Interviewer: What is the target?

Designer: It is a CheW-like domain-containing protein from Gammaproteobacteria, and the sequence may cover just one domain.

Interviewer: The target sequence is: MIEQNFIQKTALDVSLITLVDRTLALPSSAIVEVIHVIVPQVVGKMPRWFLGFLPWQGLRIPFVSFEGICGAGFKINNTSNILILKTITPTLQCKFIALLIQDVPMVCPITEDMVIDVVGDLSKYELENIKINEFVAKIPDIPSVEKLLVQTGVLV

The starting binder, a nanobody, is: QVQLVESGGGLVQAGGSLRLSCAASGRTESIFFIGWFRQAPGKERDIVAAIYWETGTTYYADSVKGRFTISRDNAKNTVYLQMNSLKPEDTAVYYCNAVVLDDETDTRYFSWGQGTQVTVSS

The predicted pose of the binder on its target:
């Protein structure tokens, strides 16, 4: 008769997402799927960071480069993947966006005390620089990205 | 501007091979990728294969995987599509397409070649 009192630290699964020049931190629950890069439906003249519309599960969802939105370079290589992300803004009709990523996300179970704020530059689409274990990452401002996509006419 | 010229199409028996070429000229350093597309009579234009310019990463449509190979010759600014084990359903006009990143306008656009006919007889 062992009473095991499991003191469960509340852990949040955070996905660390590699881009060309930075790492993003997102709740793992916001990620729907990771798929291999495919050629998107390319439309007319658009901003460099808008890669096209991705056919996914009967939908056409916007496919973008986050570091491109921030003004940096991006590329597609053999380790590139597409991350399907849930949108946050409740009024959007489209519930998903696709990001170009550079590897498979790494899932880190963390507790609140493991997240350390660090100093660093932030684009206007980034909220915070943090450190988790040995990894420095940025928390993206997903609502601001969604607003940009609505203003560009590629997200409803 | 980027200009594309396709060549290498023709008539071939089923099971045969052809090699298409897409020669790029102009501001080729601005190319993001070059893709081959095909359009059969009465059908829409579909992606066949693509190669990303900087990295050489390749993409293939499922219908051609294992049969077609895309490659490039950087010295000639030319992309090739090697088509093996050809089937009658591969009959189409094949188009080369470049997606170009324009640093001056911070935009992207695309350019199409004129097309080359491939006919696979049974």
């Amino acid at each position: 008769m062992i009473e095991q009192n499991f003191i469960q630290k509340t852990a949040l699964d955070v996905s660390l997402i590699t881009l060309v020049d930075r790492t993003l931190a997102l709740p793992s629950s916001a990620i729907v799927e990771v798929i291999h890069v495919i050629v998107p439906q390319v439309v007319g003249k658009m901003p460099r960071w808008f890669l096209g519309f991705l056919p996914w599960q009967g939908l056409r969802i916007p496919f973008v480069s986050f570091e491109g939105i921030c003004g940096a370079g991006f590329k597609i290589n053999n380790t590139s993947n597409i991350l399907i992300l849930k949108t946050i803004t409740p009024t959007l009709q489209c519930k998903f966006i696709a990001l170009l990523i550079q590897d498979v996300p790494m899932v880190c179970p963390i507790t609140e005390d493991m997240v350390i704020d660090v100093v660093g530059d932030l684009s206007k689409y980034e909220l915070e620089n943090i450190k988790i274990n040995e990894f420095v990452a940025k928390i993206p401002d997903i609502p601001s990205v969604e607003k940009l996509l609505v203003q560009t006419g590629v997200l409803v | 501007q980027v200009q594309l010229v396709e060549s290498g199409g023709g008539l071939v028996q089923a099971g045969g091979s052809l090699r298409l070429s897409c020669a790029a000229s102009g501001r080729t350093e601005s190319i993001f990728f070059i893709g081959w597309f095909r359009q059969a009579p009465g059908k829409e234009r579909d992606i066949v294969a693509a190669i990303y310019w900087e990295t050489g990463t390749t993409y293939y449509a499922d219908s051609v995987k294992g049969r077609f190979t895309i490659s490039r010759d950087n010295a000639k600014n030319t992309v090739y599509l090697q088509m093996n084990s050809l089937k009658p359903e591969d009959t189409a006009v094949y188009y080369c397409n470049a997606v170009v990143l324009d640093d001056e306008t911070d935009t992207r656009y695309f350019s199409w070649g004129q097309g080359t006919q491939v006919t696979v007889s049974s």

Where does it sit?

Designer: Mostly on two target loop regions, roughly V37 to F50 and F74 to N78. Numbering runs sequentially along each chain, without an antibody scheme. Every structure and effect on binding here comes from computation, not measurement.

Interviewer: Does the binder mutation Y59A push predicted affinity up or down?

Designer: Down. Y59 in CDR2 rests against the target's I38 and V39, and the mutant cannot be placed confidently. Alanine is probably too small to cover those hydrophobic residues.

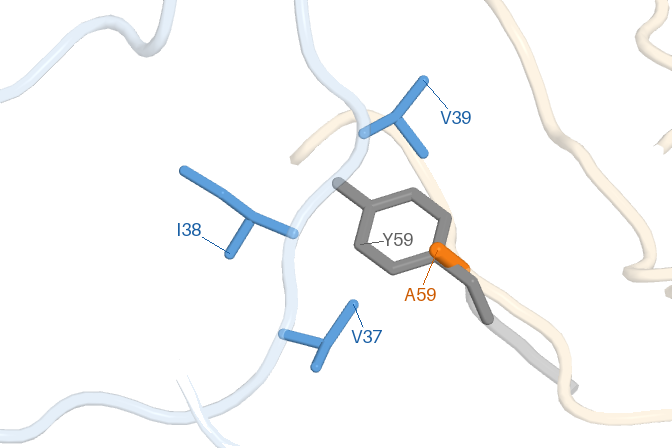
Y59A beside target V37, I38 and V39, with the old side chain gray, the new one orange and target residues blue. Dashes in these pictures mark polar contacts in a single prediction; a bond that most other predictions lack is treated as absent in the text.

Interviewer: Do Y52M and R108G together reduce binding?

Designer: Yes, in the prediction. Y52 in CDR2 touches target I76, while R108 in CDR3 lies against target M46 and F50 and hydrogen bonds to the backbone of V43, M46 and F50. No reliable pose emerges. Losing arginine's network could be costly, but the two effects cannot be separated.

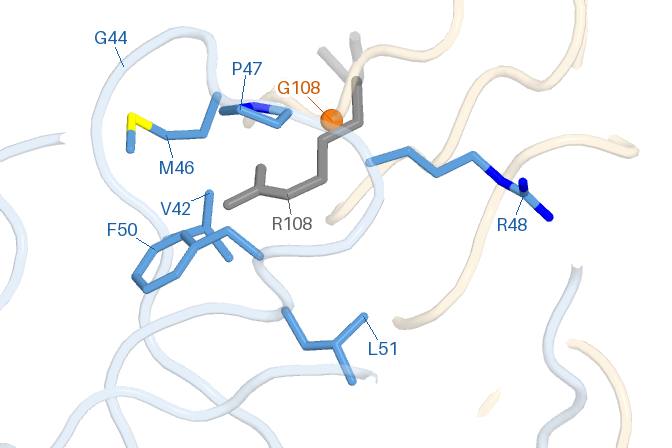
R108G with target V42, G44, M46, P47, R48, F50 and L51.

Interviewer: What is your best estimate for F32L: stronger, weaker or preserved binding?

Designer: Weaker, by this estimate. F32 in CDR1 sits against target F74 and I76, and with leucine the placement becomes uncertain. That suggests the patch needs the ring's broad face as well as hydrophobicity.

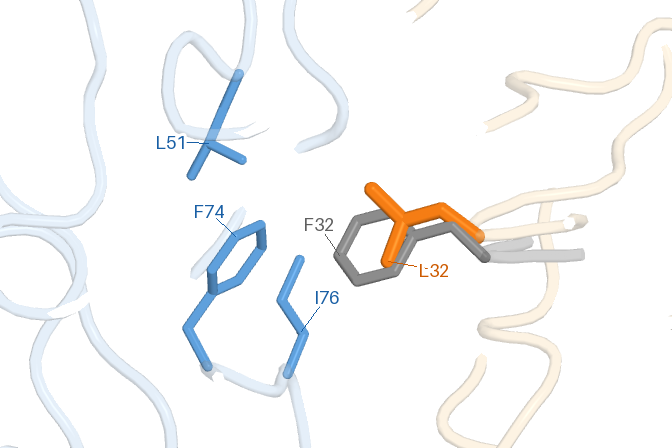
F32L near target L51, F74 and I76.

Interviewer: Which way does T57V move affinity?

Designer: Up, as predicted, making this the best design so far. T57 in CDR2 hydrogen bonds to the backbone of target I76 and N78. Valine gives up those bonds but keeps touching N77 and N78 and adds I76. A similarly shaped nonpolar group may suit this spot better than a hydroxyl, which must shed water to bind.

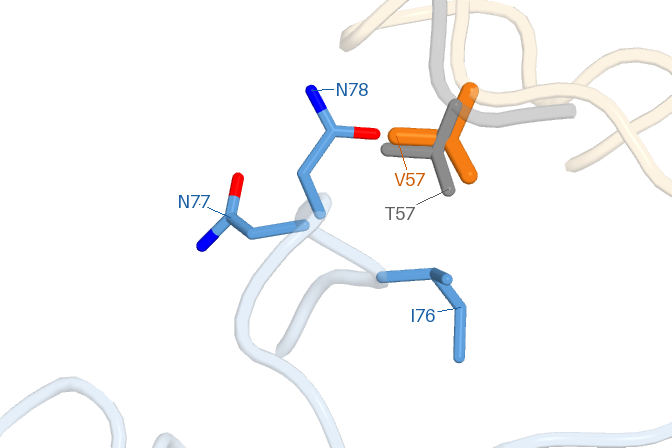
T57V alongside target I76, N77 and N78.

Interviewer: With V57 carried forward, does V99L reduce binding?

Designer: Yes, the predicted drop is large. V99 in CDR3 nestles against target V42, whereas leucine only grazes it, and binder F110 loses contact with target V43 and G44. The longer side chain seems to disturb a close fit.

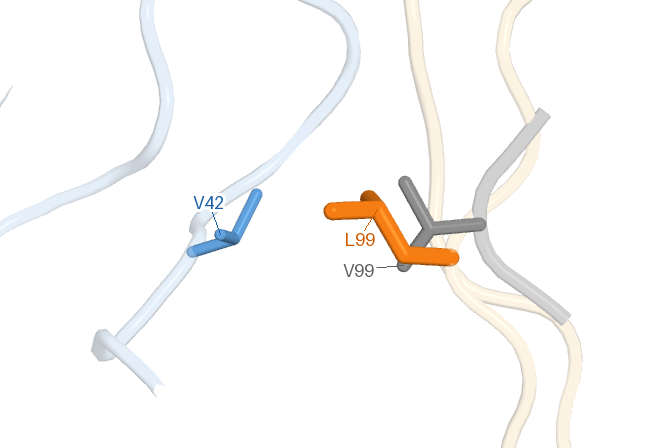
V99L next to target V42.

Interviewer: Would you expect Y52F to strengthen, weaken or preserve binding?

Designer: Roughly preserve it, by this estimate. Phenylalanine meets target I76 just as tyrosine does, so the hydroxyl appears dispensable. The best design so far keeps Y52.

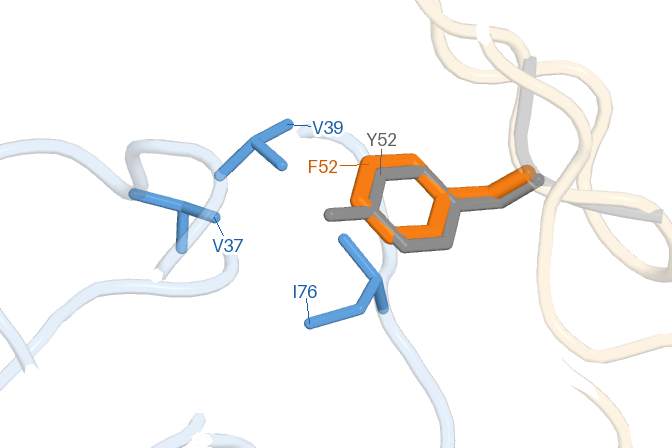
Y52F with target V37, V39 and I76.

Interviewer: Do Y52L and L101D together send affinity up or down?

Designer: Far down, in the prediction. Y52 touches target I76, and L101 in CDR3 lies against target R48 and F74. The mutant has no dependable pose. Aspartate may sit poorly beside F74 despite the nearby arginine, though neither mutation can be blamed alone.

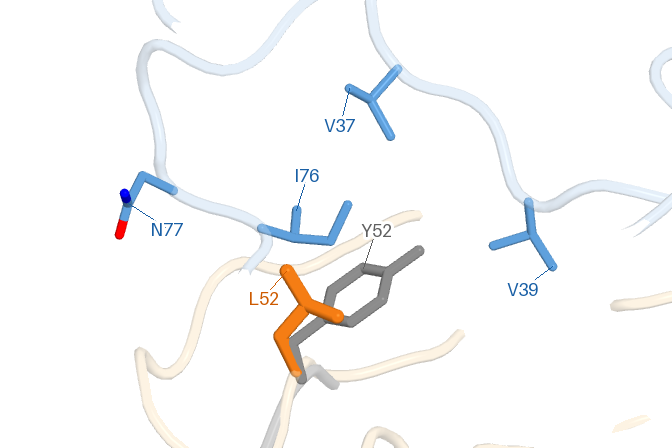
Y52L laid onto the earlier design's pose, with target V37, V39, I76 and N77.

Interviewer: Does F32R reduce binding?

Designer: Yes, sharply, as modelled. In the best design so far, F32 contacts target L51, F74 and I76. With arginine the binder has no clear placement, plausibly because a charge is unwelcome in that hydrophobic cluster.

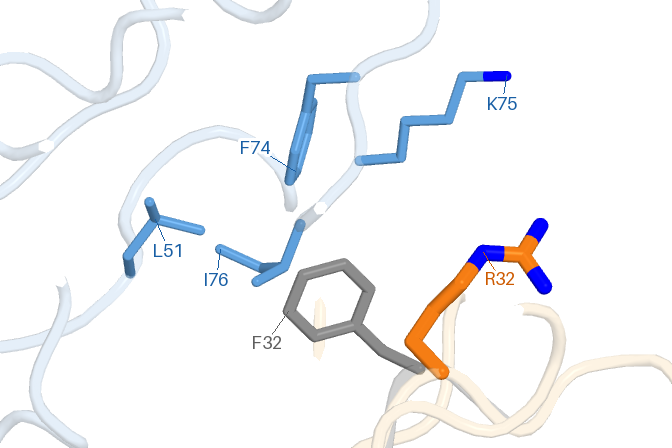
F32R laid onto the earlier design's pose, with target L51, F74, K75 and I76.

Interviewer: How do you estimate Y52V affects binding?

Designer: It weakens it greatly, by this estimate. Tyrosine reaches target I76, but the valine mutant yields no trustworthy pose. Valine is short and branches close to the backbone, so it may leave the space unfilled.

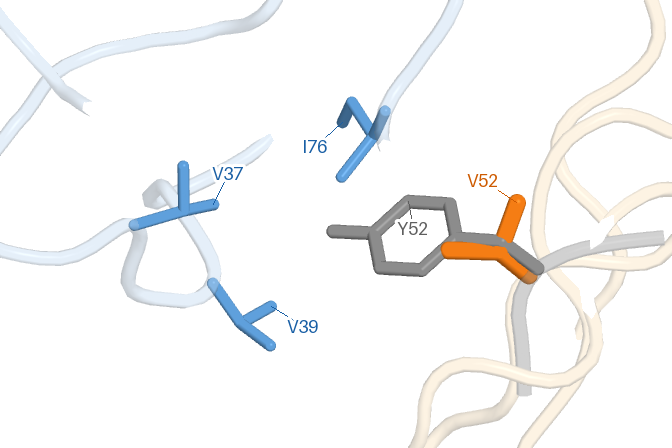
Y52V near target V37, V39 and I76.

Interviewer: Is affinity higher or lower with T107I?

Designer: Predicted lower. Both residues at this CDR3 position touch target K45. Binder D106 gains a salt bridge to target R48, while binder R108 stops resting against R48. The loop seems to adjust, but these contacts don't clearly explain the decline.

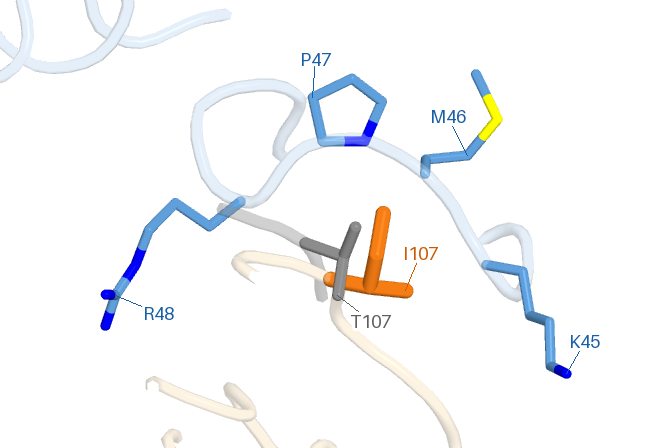
T107I beside target K45, M46, P47 and R48.

Interviewer: Do D106F and Y109G, both in CDR3, reduce binding?

Designer: Yes, that is the prediction. F106 keeps aspartate's contact and backbone hydrogen bond with target R48, though it cannot offer a negative charge. G109 loses tyrosine's contact with target K45, and binder R108 no longer lies against target M46. Glycine may loosen the loop, but either mutation could contribute.

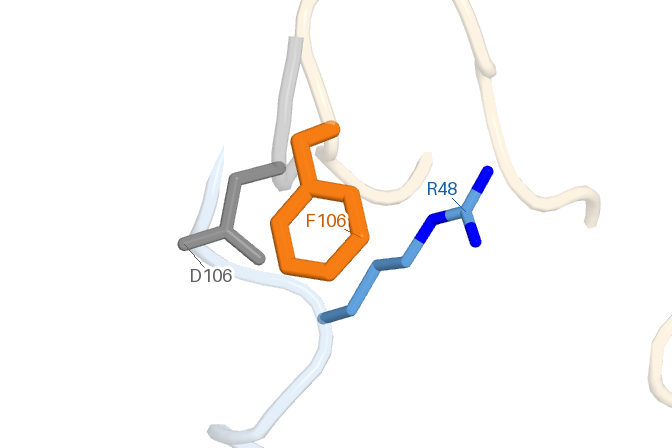
D106F with target R48.

Interviewer: What is your estimate for binding with F32S?

Designer: It is predicted to weaken. Phenylalanine covers target L51, F74 and I76, while serine makes no lasting contact. Binder T107 picks up target M46, but R108 loses its packing against target F50. With leucine and arginine also faring worse, position 32 seems to favor an aromatic ring.

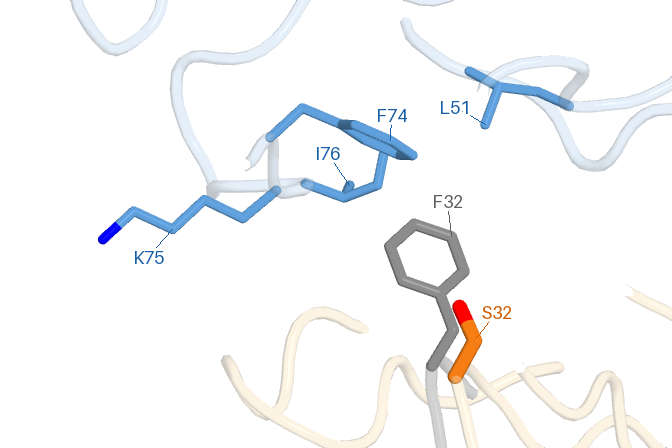
F32S near target L51, F74, K75 and I76.

Interviewer: Does Y52K push affinity up or down?

Designer: Steeply down, as computed. Tyrosine's contact with target I76 gives way to an uncertain pose. Lysine would presumably bring its charge into hydrophobic surroundings, at a cost.

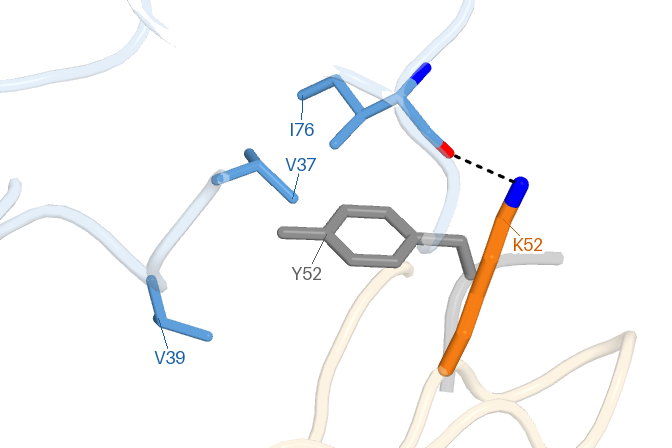
Y52K beside target V37, V39 and I76.

Interviewer: Do I34M and Y52L together reduce binding?

Designer: No, they are predicted to increase it, and this becomes the best design so far. Position 34 in CDR1 has no consistent target contact before or after. L52 meets target V37 and V39 instead of I76. Binder F32 and F33 gain target P40, and F33 also gains V42. Meanwhile, F32 loses F74, framework I47 loses V39, and T55 loses its hydrogen bond to the backbone of I76.

The binder appears to settle toward the target's V37 to V42 stretch. Since Y52L also appears in the much weaker mutant with L101D, its setting probably matters, and neither mutation here earns sole credit.

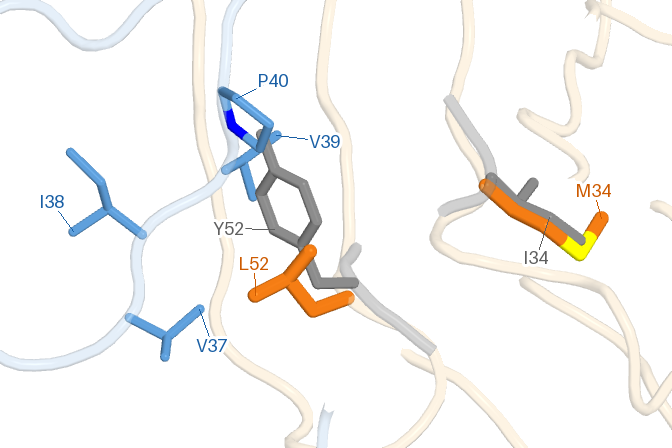
Y52L and I34M, with the old binder laid onto the new pose, near target V37, I38, V39 and P40.

Interviewer: On top of those, would F110E strengthen, weaken or preserve binding?

Designer: Strengthen it greatly, by this estimate, so it joins the best design so far. F110 in CDR3 touches target V42 and V43, and glutamate keeps only V42. The contacts don't explain the gain. A negative charge might suit a loop carrying K45 and R48, but E110 shows no salt bridge.

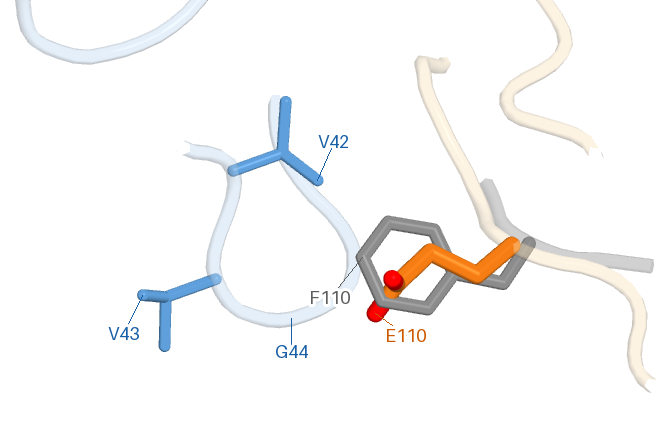
F110E alongside target V42, V43 and G44.

Interviewer: Which way do F33E and T58I take affinity?

Designer: Far down, in the prediction. F33 in CDR1 covers target V39, P40 and V42, which glutamate merely brushes. Position 58 in CDR2 only skims V39 with either residue. Binder V57 gains target I38, but F32 loses P40, A50 loses V39 and L52 loses V37. Swapping a ring for a charge on this nonpolar stretch is the likelier cause, though it isn't isolated.

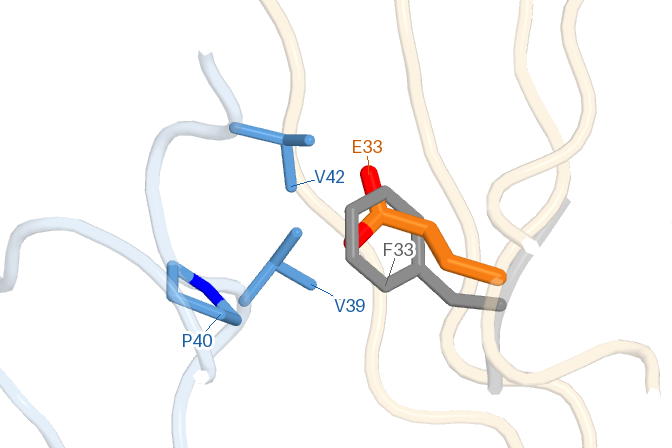
F33E near target V39, P40 and V42.

Interviewer: Do L101N and D103W reduce binding?

Designer: Yes, the predicted loss is large. L101 spans target R48, L51 and F74, while asparagine retains only R48. In the same CDR3 loop, tryptophan replaces D103's salt bridge to R48 with simple contact. Binder R108 gains contact and a backbone hydrogen bond with R48, but F32 loses target P40 and L51, and F33 loses P40. The lost charge pair and the lost hydrophobic cover may both matter.

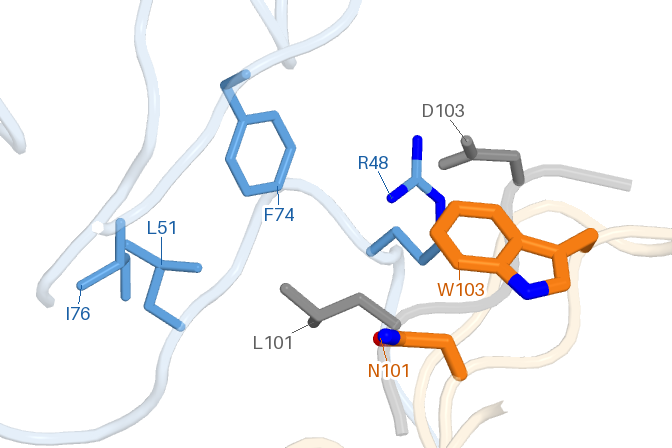
L101N and D103W with target R48, L51, F74 and I76.

Interviewer: Which design comes out best overall?

Designer: The one carrying I34M, Y52L, T57V and F110E. It has a confidently modelled interface and is predicted to bind far better than the start.

Its sequence is: QVQLVESGGGLVQAGGSLRLSCAASGRTESIFFMGWFRQAPGKERDIVAAILWETGVTYYADSVKGRFTISRDNAKNTVYLQMNSLKPEDTAVYYCNAVVLDDETDTRYESWGQGTQVTVSS

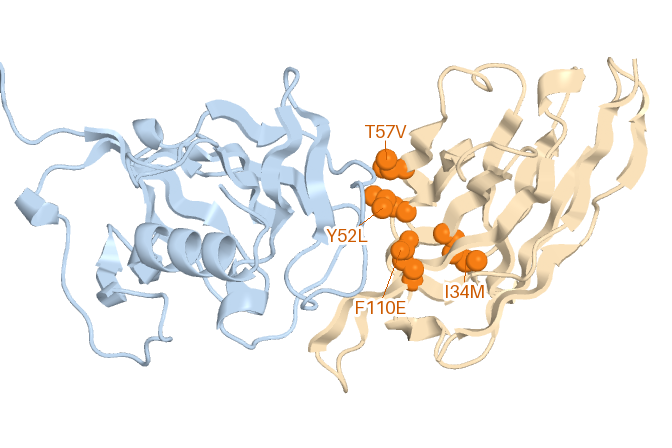
The whole final complex, with the target pale blue, the binder pale orange and side chains that differ from the start as orange spheres.

Interviewer: What does this target want from a binder?

Designer: The predictions favor hydrophobic cover with a close fit: aromatic F32 against target P40, L51 and I76, F33 over V39, P40 and V42, Y59 on V39, and compact V99 on V42. L52, accompanied by M34, meets target V37 and V39, and L101 reaches L51 and F74. In CDR3, binder D103 and D106 pair with target R48, T107 touches K45, and R108 hydrogen bonds along the target's backbone. The support for F33, L101, D103, D106 and R108 comes from contacts and paired mutations, so it is less direct.

The predictions also favor valine at 57, although it makes no steady contact in the final model, and glutamate at 110, for unclear reasons. They argue against losing the rings at 32 and 59, putting valine at 52, lengthening 99, using isoleucine at 107, and placing charges on the hydrophobic patches, as at 32 and 52 and probably 33 and 101.